We began with a 93-residue helical minibinder lying against a peptidoglycan-binding protein from Actinomycetes, held mainly by its fourth and fifth helices.

Target sequence: MRRLRVSAGLLVATAAMAVAGAPMAHASGNESPQYWNPICLAHGSQNWTVDGGTIPVPTEQLQYGNPYGTADCVEFLQALLGIPEDGSFGPQTNAAVRSFQQANLVRGYCGPVDGIVGPRTWFCLMAQN

Starting binder sequence: DFLEDAQERFANVRTPADFRRALRYIRRYLRTPEGRGYPRRARRRLRELLDEAENADSFEEGLFYLKAIVTFLQFLNFIRRRRQRRRRRRRRR

In silico complex, binder last:
Amino acid sequence: MRRLRVSAGLLVATAAMAVAGAPMAHASGNESPQYWNPICLAHGSQNWTVDGGTIPVPTEQLQYGNPYGTADCVEFLQALLGIPEDGSFGPQTNAAVRSFQQANLVRGYCGPVDGIVGPRTWFCLMAQN
Amino acid sequence: DFLEDAQERFANVRTPADFRRALRYIRRYLRTPEGRGYPRRARRRLRELLDEAENADSFEEGLFYLKAIVTFLQFLNFIRRRRQRRRRRRRRR
């Protein structure tokens, strides 16, 4: 007797029927050279451990409408997402964060789809390589 | 372990002399086979950060860049360890 208890981590293909044809993760196919720029980490970092892996992630939490994030950390986020690094957490950055979180929701440790970049989302962005 | 030594050295930097010794220690490490094993772009970025730290206008600015360097080395070591775990996982039964 099989014991297949798989929660529905199933990505719903119906979301792809919208006009969004291209996944936001398509930027991962291009070079993301800016993820080698750790200046954000000097503003503050904390060790974050998932599945036996520990990595220093930024302590800054970034989100749309938050005036307290540094431009350095927003640029770092944008480089990790493969979008323009203008240092401003605007609607494009918010959409990219949400798309990344959605694409990784099944992993269970990358954070919810809320557009908020906390330690869970930082970890998955930085460890994706 | 270099990274443990670097983290301890960074925590004990209190003078410009300590700071210069920490930078020399990291530069020497980057010339070893282990340090040369980091990706080319990562090594280039580390050298740029070391130059920024050395040319900083204040001790506090220098420490800012030194923290970036040490933290980046932690990240690079994570990537190296993750690759090793992938190899072990492929061998499991």

All structures and binding effects here were computed by a model, not measured.

The binder's long fifth helix crossed a largely nonpolar surface. Its F64 and Y65 met target I39, while F72, F75 and L76 gathered around target W36. Further along, T71 and Q74 lay on target P56, and F78 reached target I55, F123 and A127. The fourth helix flanked the target loop running from P33 to P38. Each step mutated the best design so far, which we call the reference, and was compared with it.

Step 1 combined R45→K and A68→E. Binder R45, in the fourth helix, hydrogen-bonded to target N37, and A68, in the fifth, just grazed target P38 and A42. The pair was predicted to weaken binding sharply, and the model could not place the variant reliably. Lysine may have lacked arginine's reach, or glutamate may have pushed a charge into a tight, nonpolar space.

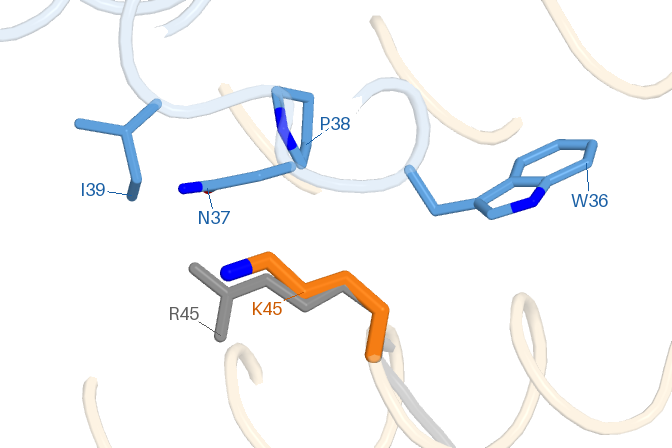
R45→K overlaid on the reference pose near target N37 and P38, with the old side chain gray, the new one orange and target residues blue. These views use one predicted model apiece and draw its polar contacts as dashes; a bond that most other predictions lack is treated as absent in the text.

Step 2 tried A68→L with F72→L, replacing that small alanine and a ring that rested on target W36 and P38. Predicted binding fell steeply, with no dependable placement. Leucine could have been too bulky at 68, or a poor substitute at 72 for a flat ring against tryptophan and proline.

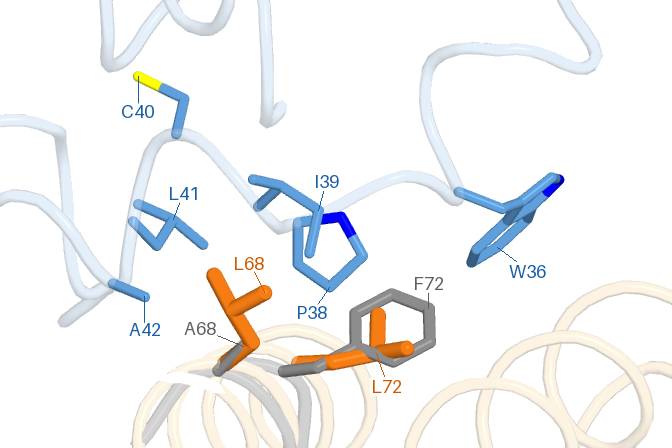
A68→L and F72→L overlaid on the reference pose near target W36, P38 and A42.

In step 3 came A42→Y and R85→H. Binder A42, in the fourth helix, touched target W36, while R85, far along the fifth, lay against target G52 and hydrogen-bonded to its backbone. Binding was predicted to weaken, and the docking became uncertain. Tyrosine might have crowded the target loop, and the shorter histidine might have missed the backbone.

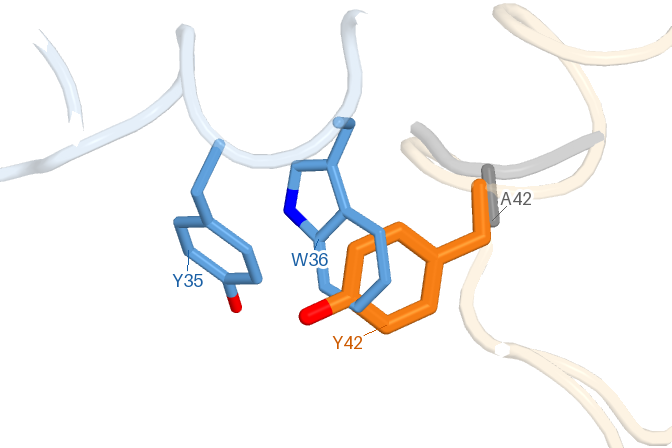
A42→Y overlaid on the reference pose beside target Y35 and W36.

Step 4 paired F64→L with A68→L. The binder's F64 covered target I39, A42 and H43, one helical turn from the alanine. The model predicted much weaker binding and found no convincing arrangement. Shifting bulk from 64 to 68 may have uncovered one spot while overfilling the next.

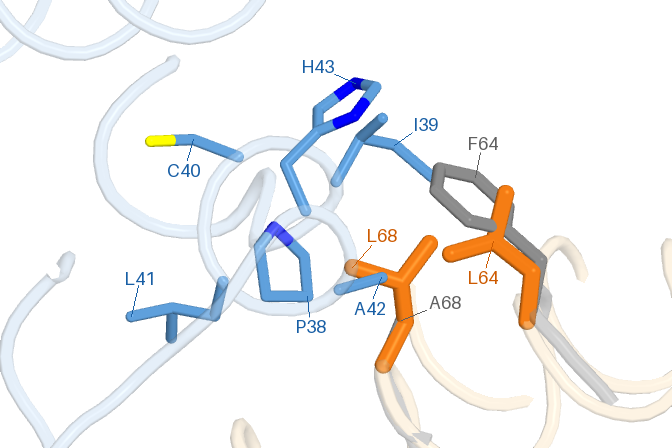
F64→L and A68→L overlaid on the reference pose near target I39, A42 and H43.

Step 5 made R45→Y and R82→I. Binder R45 bonded to target N37, and R82 bonded to the backbone of target A127, though it also sat near the like charge of target R107. A large loss of binding was predicted, without a trustworthy pose. Any relief from repulsion was perhaps outweighed by giving up the arginines' hydrogen bonds.

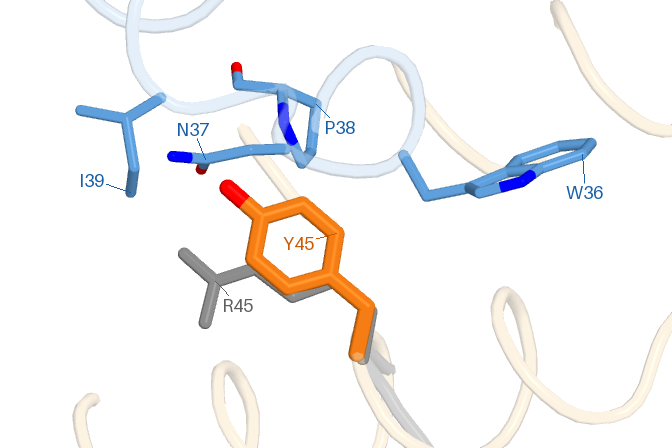
R45→Y overlaid on the reference pose near target W36, N37 and P38.

For step 6, the mutations were F64→Y and A68→L, at the two binder positions facing the target stretch from P38 to H43. Together they were predicted to weaken binding greatly, leaving the placement unresolved. Leucine at 68 had now appeared in three unfavorable pairs, which suggested limited room, although it was never tested alone.

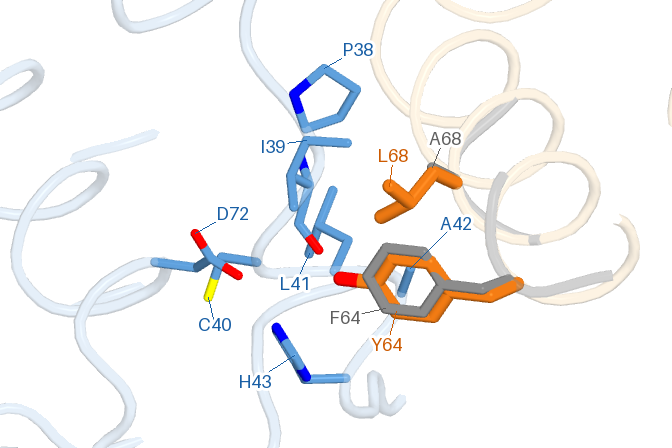
F64→Y and A68→L overlaid on the reference pose near target I39, A42 and H43.

Step 7 joined F64→Y to L76→M, changing the ring over target I39 and a leucine against target W36. Here too, predicted binding dropped heavily and no reliable complex emerged. Both mutations were conservative, but the added hydroxyl may have fitted poorly, or flexible methionine may have supported the tryptophan less well.

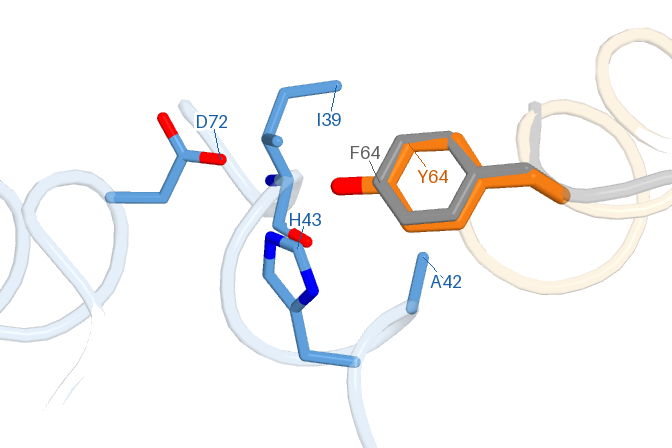
F64→Y overlaid on the reference pose near target I39, A42, H43 and D72.

Step 8 introduced P39→Y and F78→L. Binder P39, in a loop, only brushed target W36, whereas F78 spanned target G53, I55, F123 and A127. Weaker binding was predicted, with the binder's position in doubt. Leucine might have underfilled that broad patch, or losing proline might have loosened the binder's loop.

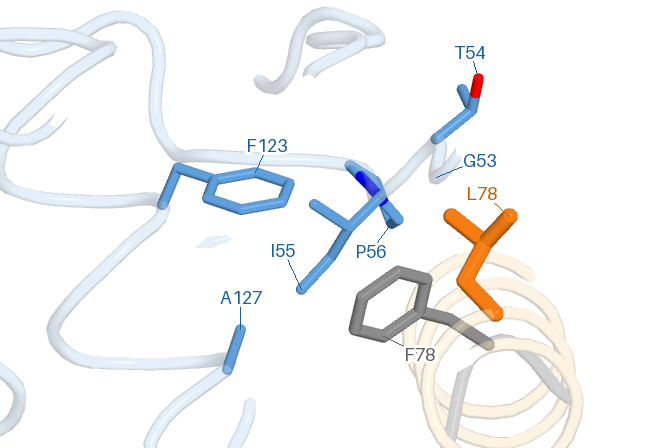
F78→L overlaid on the reference pose near target I55, F123 and A127.

Step 9 brought T71→L and Q74→L to the middle of the fifth helix, where the threonine touched target L41 and P56 and the glutamine touched P56. This pair was predicted to strengthen binding greatly, and the variant became the reference. L71 kept the threonine's partners, and L74 lay on both T54 and P56 of the target. The binder shifted, so that its R41 left target P33 and its R82 moved away from target R107. Leucines probably suited this greasy surface better than polar side chains, and they also favor a helix, though we could not divide the credit.

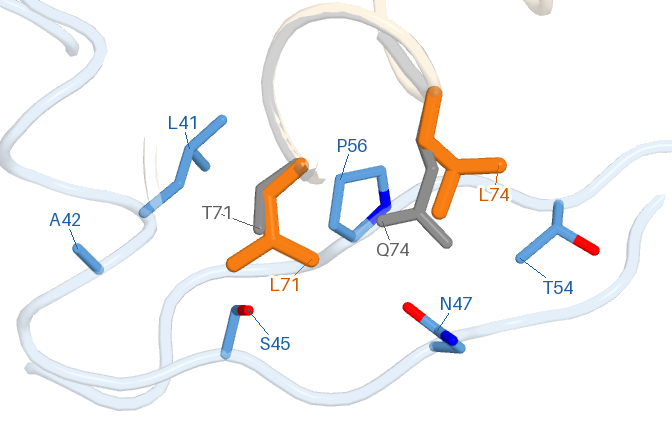
T71→L and Q74→L near target L41, T54 and P56, with the old binder overlaid on the new pose.

Step 10 tested A68→W and L71→S. Binder A68 now rested on target I39, and L71 on target L41 and P56. The prediction was a severe weakening of binding, with no settled pose. Tryptophan probably needed more room than position 68 offered, while serine gave up nonpolar surface.

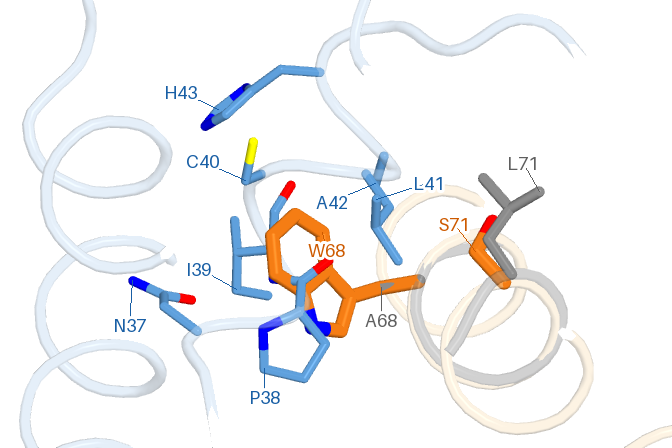
A68→W and L71→S overlaid on the reference pose near target I39, L41 and A42.

Step 11 consisted of A42→W and K67→W. The binder's A42 now had no lasting contact, and its K67 leaned on the target's A42. These mutations were predicted to weaken binding substantially, and the model could not dock the variant with confidence. Two large, rigid rings may have been hard to accommodate at the interface's edges.

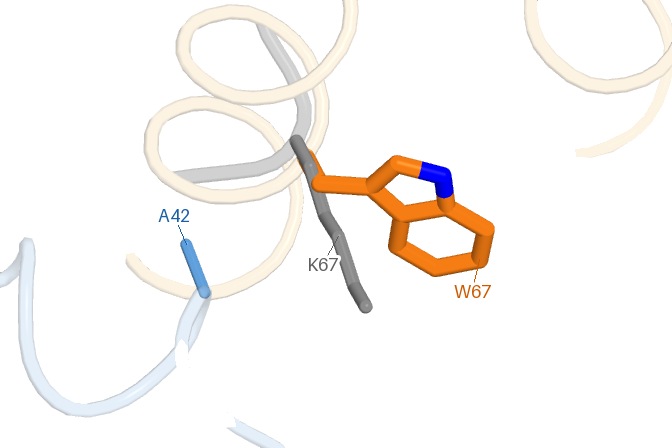
K67→W overlaid on the reference pose beside target A42.

Step 12 coupled D5→E, in the first helix and clear of the target, with L71→S, over target L41 and P56. Predicted binding weakened. The pose shifted, although S71 still touched both residues and E5 remained out of contact. Since the other mutation was mild and remote, the likeliest cause was that small, polar serine covered the patch less well than leucine.

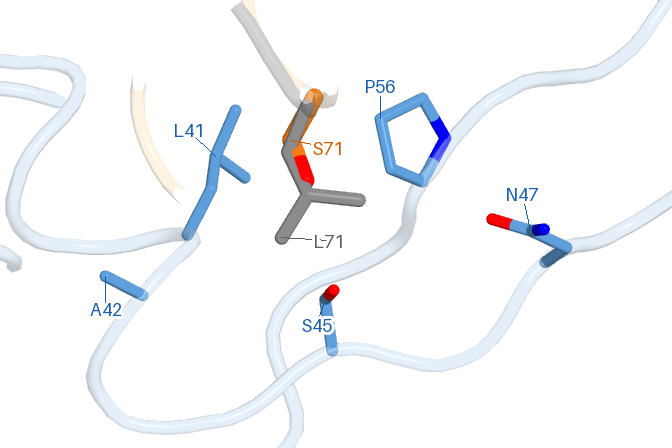
L71→S near target L41, A42 and P56.

Step 13 changed four acidic binder residues through E48→K, E52→S, D57→Y and E61→N. Only D57, in the loop between the two binding helices, approached the target, glancing off M1. Binding was predicted to be far weaker, and no credible placement was found. The contacts did not explain this, though removing acids from an arginine-rich binder could have unsettled its fold.

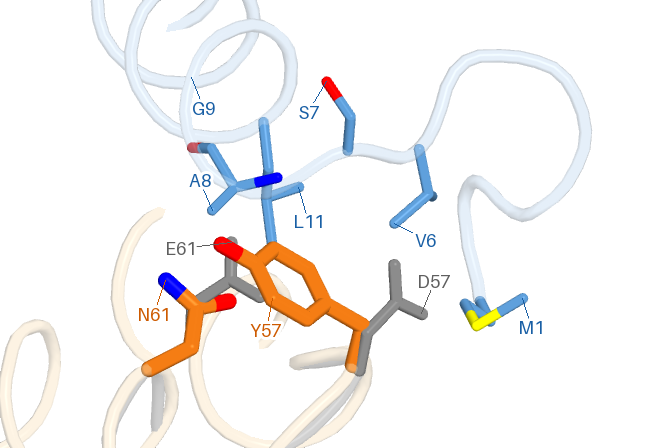
D57→Y and E61→N overlaid on the reference pose near target M1, V6 and L11.

Step 14 carried L49→F, E52→Q, E61→M and F75→T. Binder L49 sat on target P38 and I39, the glutamates made no steady contact, and F75 reached target W36, I55, P56, F76 and M126. The set was predicted to weaken binding markedly, with the pose left uncertain. A hydroxyl in the nonpolar pocket at 75 or crowding at 49 could have been responsible.

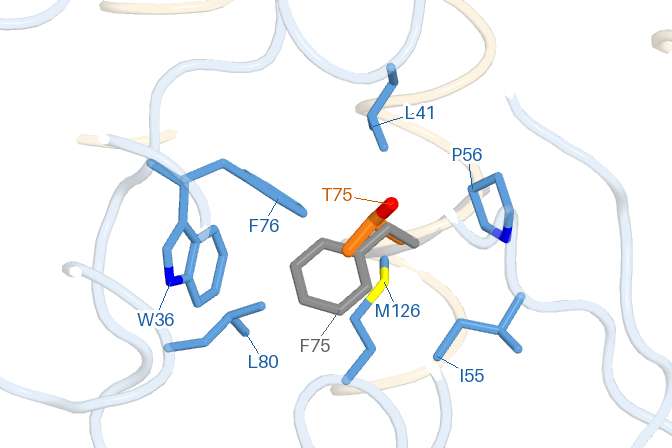
F75→T overlaid on the reference pose near target W36, I55, P56 and M126.

In step 15 we had R41→L and I79→L. Binder R41 skimmed target Y35, and I79, in the fifth helix, pressed on target W36. The model predicted a major loss of binding. In the shifted pose, L41 of the binder had no steady partner, and L79 touched target A127 instead of W36. Leucine's different branching may have withdrawn support from the tryptophan, though losing the arginine could also have mattered.

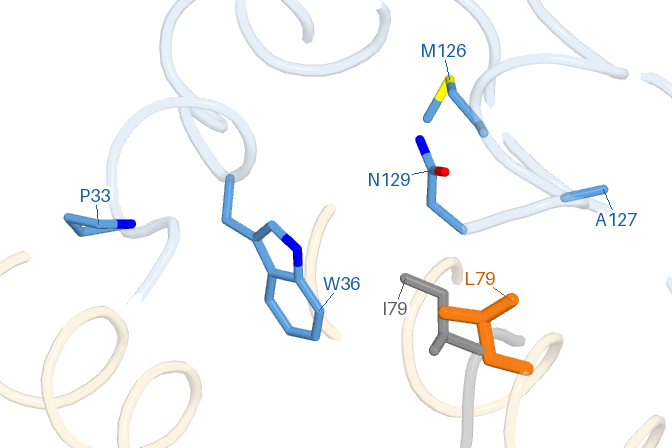
I79→L near target W36, M126 and A127.

Step 16 combined F75→V, F78→Y, R90→L and R93→Q. Binder F75 occupied the pocket between target W36 and M126, F78 lay on target V50, G53, I55 and A127, and both arginines were off the interface near the C terminus. Binding was predicted to strengthen, so all four mutations entered the reference. V75 retained target W36, P56 and M126, while Y78 retained G53, I55 and A127. L90 and Q93 stayed out of contact. The pose shifted, and binder R45 came to rest against target N37. A smaller residue that was still nonpolar at 75 may have let the helix settle differently, but no single mutation was isolated.

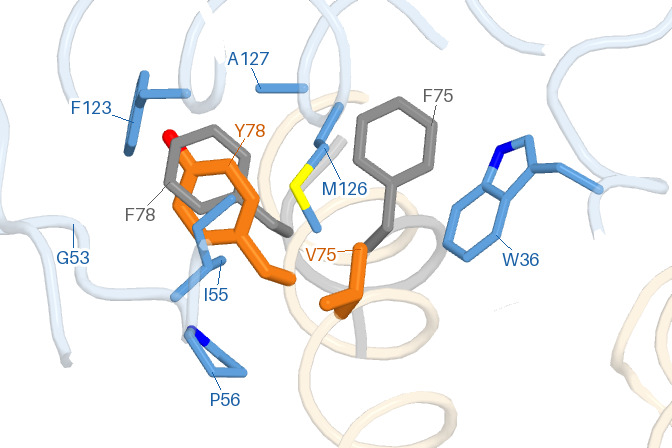
F75→V and F78→Y near target W36, I55, M126 and A127.

Step 17 made L49→E and F72→I, where the leucine touched target P38 and the phenylalanine touched target W36 and P38. Predicted binding was much weaker. Both new residues kept those partners, and I72 added target Y35, but the binder moved. Its R45 lost a hydrogen bond to the backbone of target Y35, K67 left target A42, and A68 left target I39. New contacts from R45 to target W36 and from R82 to the backbone of target A127 apparently did not compensate. A charge against proline, or the missing ring at 72, plausibly disturbed the fit.

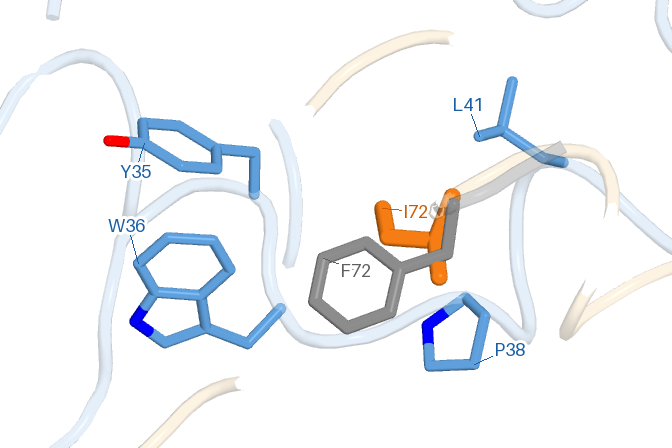
F72→I near target Y35, W36 and P38, with the old binder overlaid on the new pose.

Step 18 paired A22→L in the second helix with D51→E in the fourth, neither position being in steady contact with the target. The two were predicted to strengthen binding and were carried into the reference. They still made no direct contact, but binder R82 gained a hydrogen bond to the backbone of target A127. The effect was presumably indirect, perhaps through better internal packing or glutamate's greater liking for helices.

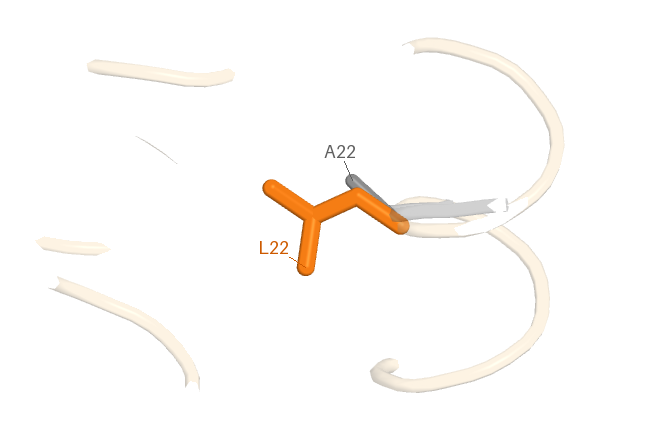
A22→L with the old binder overlaid on the new pose, and no target residue near enough to be drawn.

Step 19 tried A68→S and I79→V. Binder A68 rested on target I39, and I79 lightly touched target Y35, M126 and N129. This combination was predicted to weaken binding. S68 met target P38 as well as I39, and V79 lay against N129 alone. Serine may have brought unwelcome polarity to a snug site, while valine offered less reach.

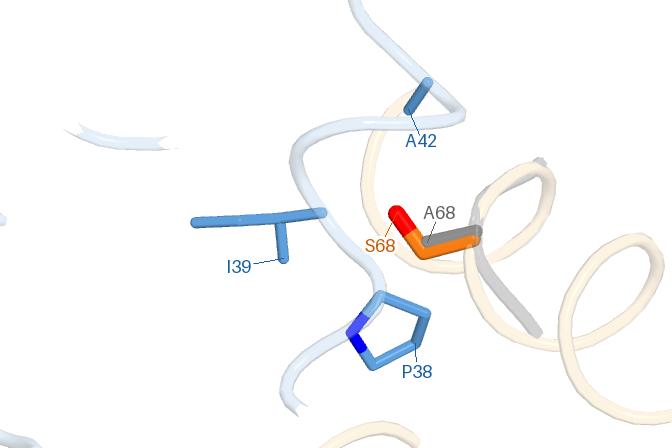
A68→S near target P38, I39 and A42, with the old binder overlaid on the new pose.

The best design overall was therefore the one from step 18, carrying A22→L, D51→E, T71→L, Q74→L, F75→V, F78→Y, R90→L and R93→Q. It had a confidently modelled interface and was predicted to bind far more strongly than the starting design.

Final binder sequence: DFLEDAQERFANVRTPADFRRLLRYIRRYLRTPEGRGYPRRARRRLRELLEEAENADSFEEGLFYLKAIVLFLLVLNYIRRRRQRRRRRLRRQ

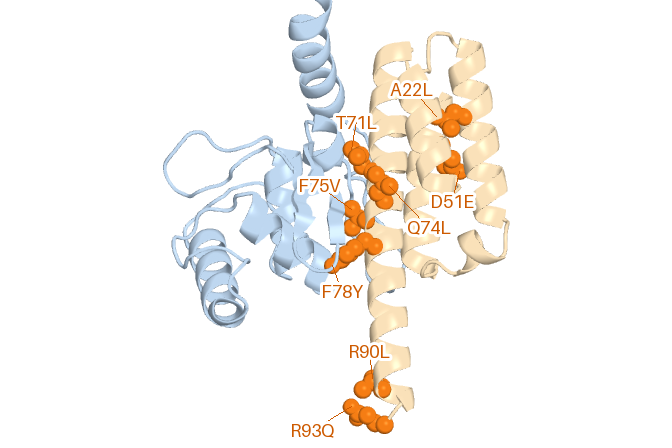
The whole final complex, with the target pale blue, the binder pale orange and side chains that differ from the start shown as orange spheres.

So what did this target want? The predictions favored a helix with a continuous nonpolar face. At its center were leucines at 71 and 74 over target P56, with L71 also covering target L41. Beside them, valine sufficed at 75, against target W36 and M126, and an aromatic ring at 78 lay over target I55 and A127. The favored designs kept F64 and a small alanine at 68 against target I39, with L49, F72 and L76 along the target loop from Y35 to P38. At the margins, binder R45 and R82 supplied hydrogen bonds to the backbones of target Y35 and A127.

The predictions argued against bulk at binder positions 42, 67 and 68, and against polar or charged side chains at 49, 68, 71 and 75. They also disfavored aliphatic replacements for the rings at 64, 72 and 78, swapping out I79, and stripping several acids from the binder at once. Because every step changed more than one residue, these remained inferences from combinations.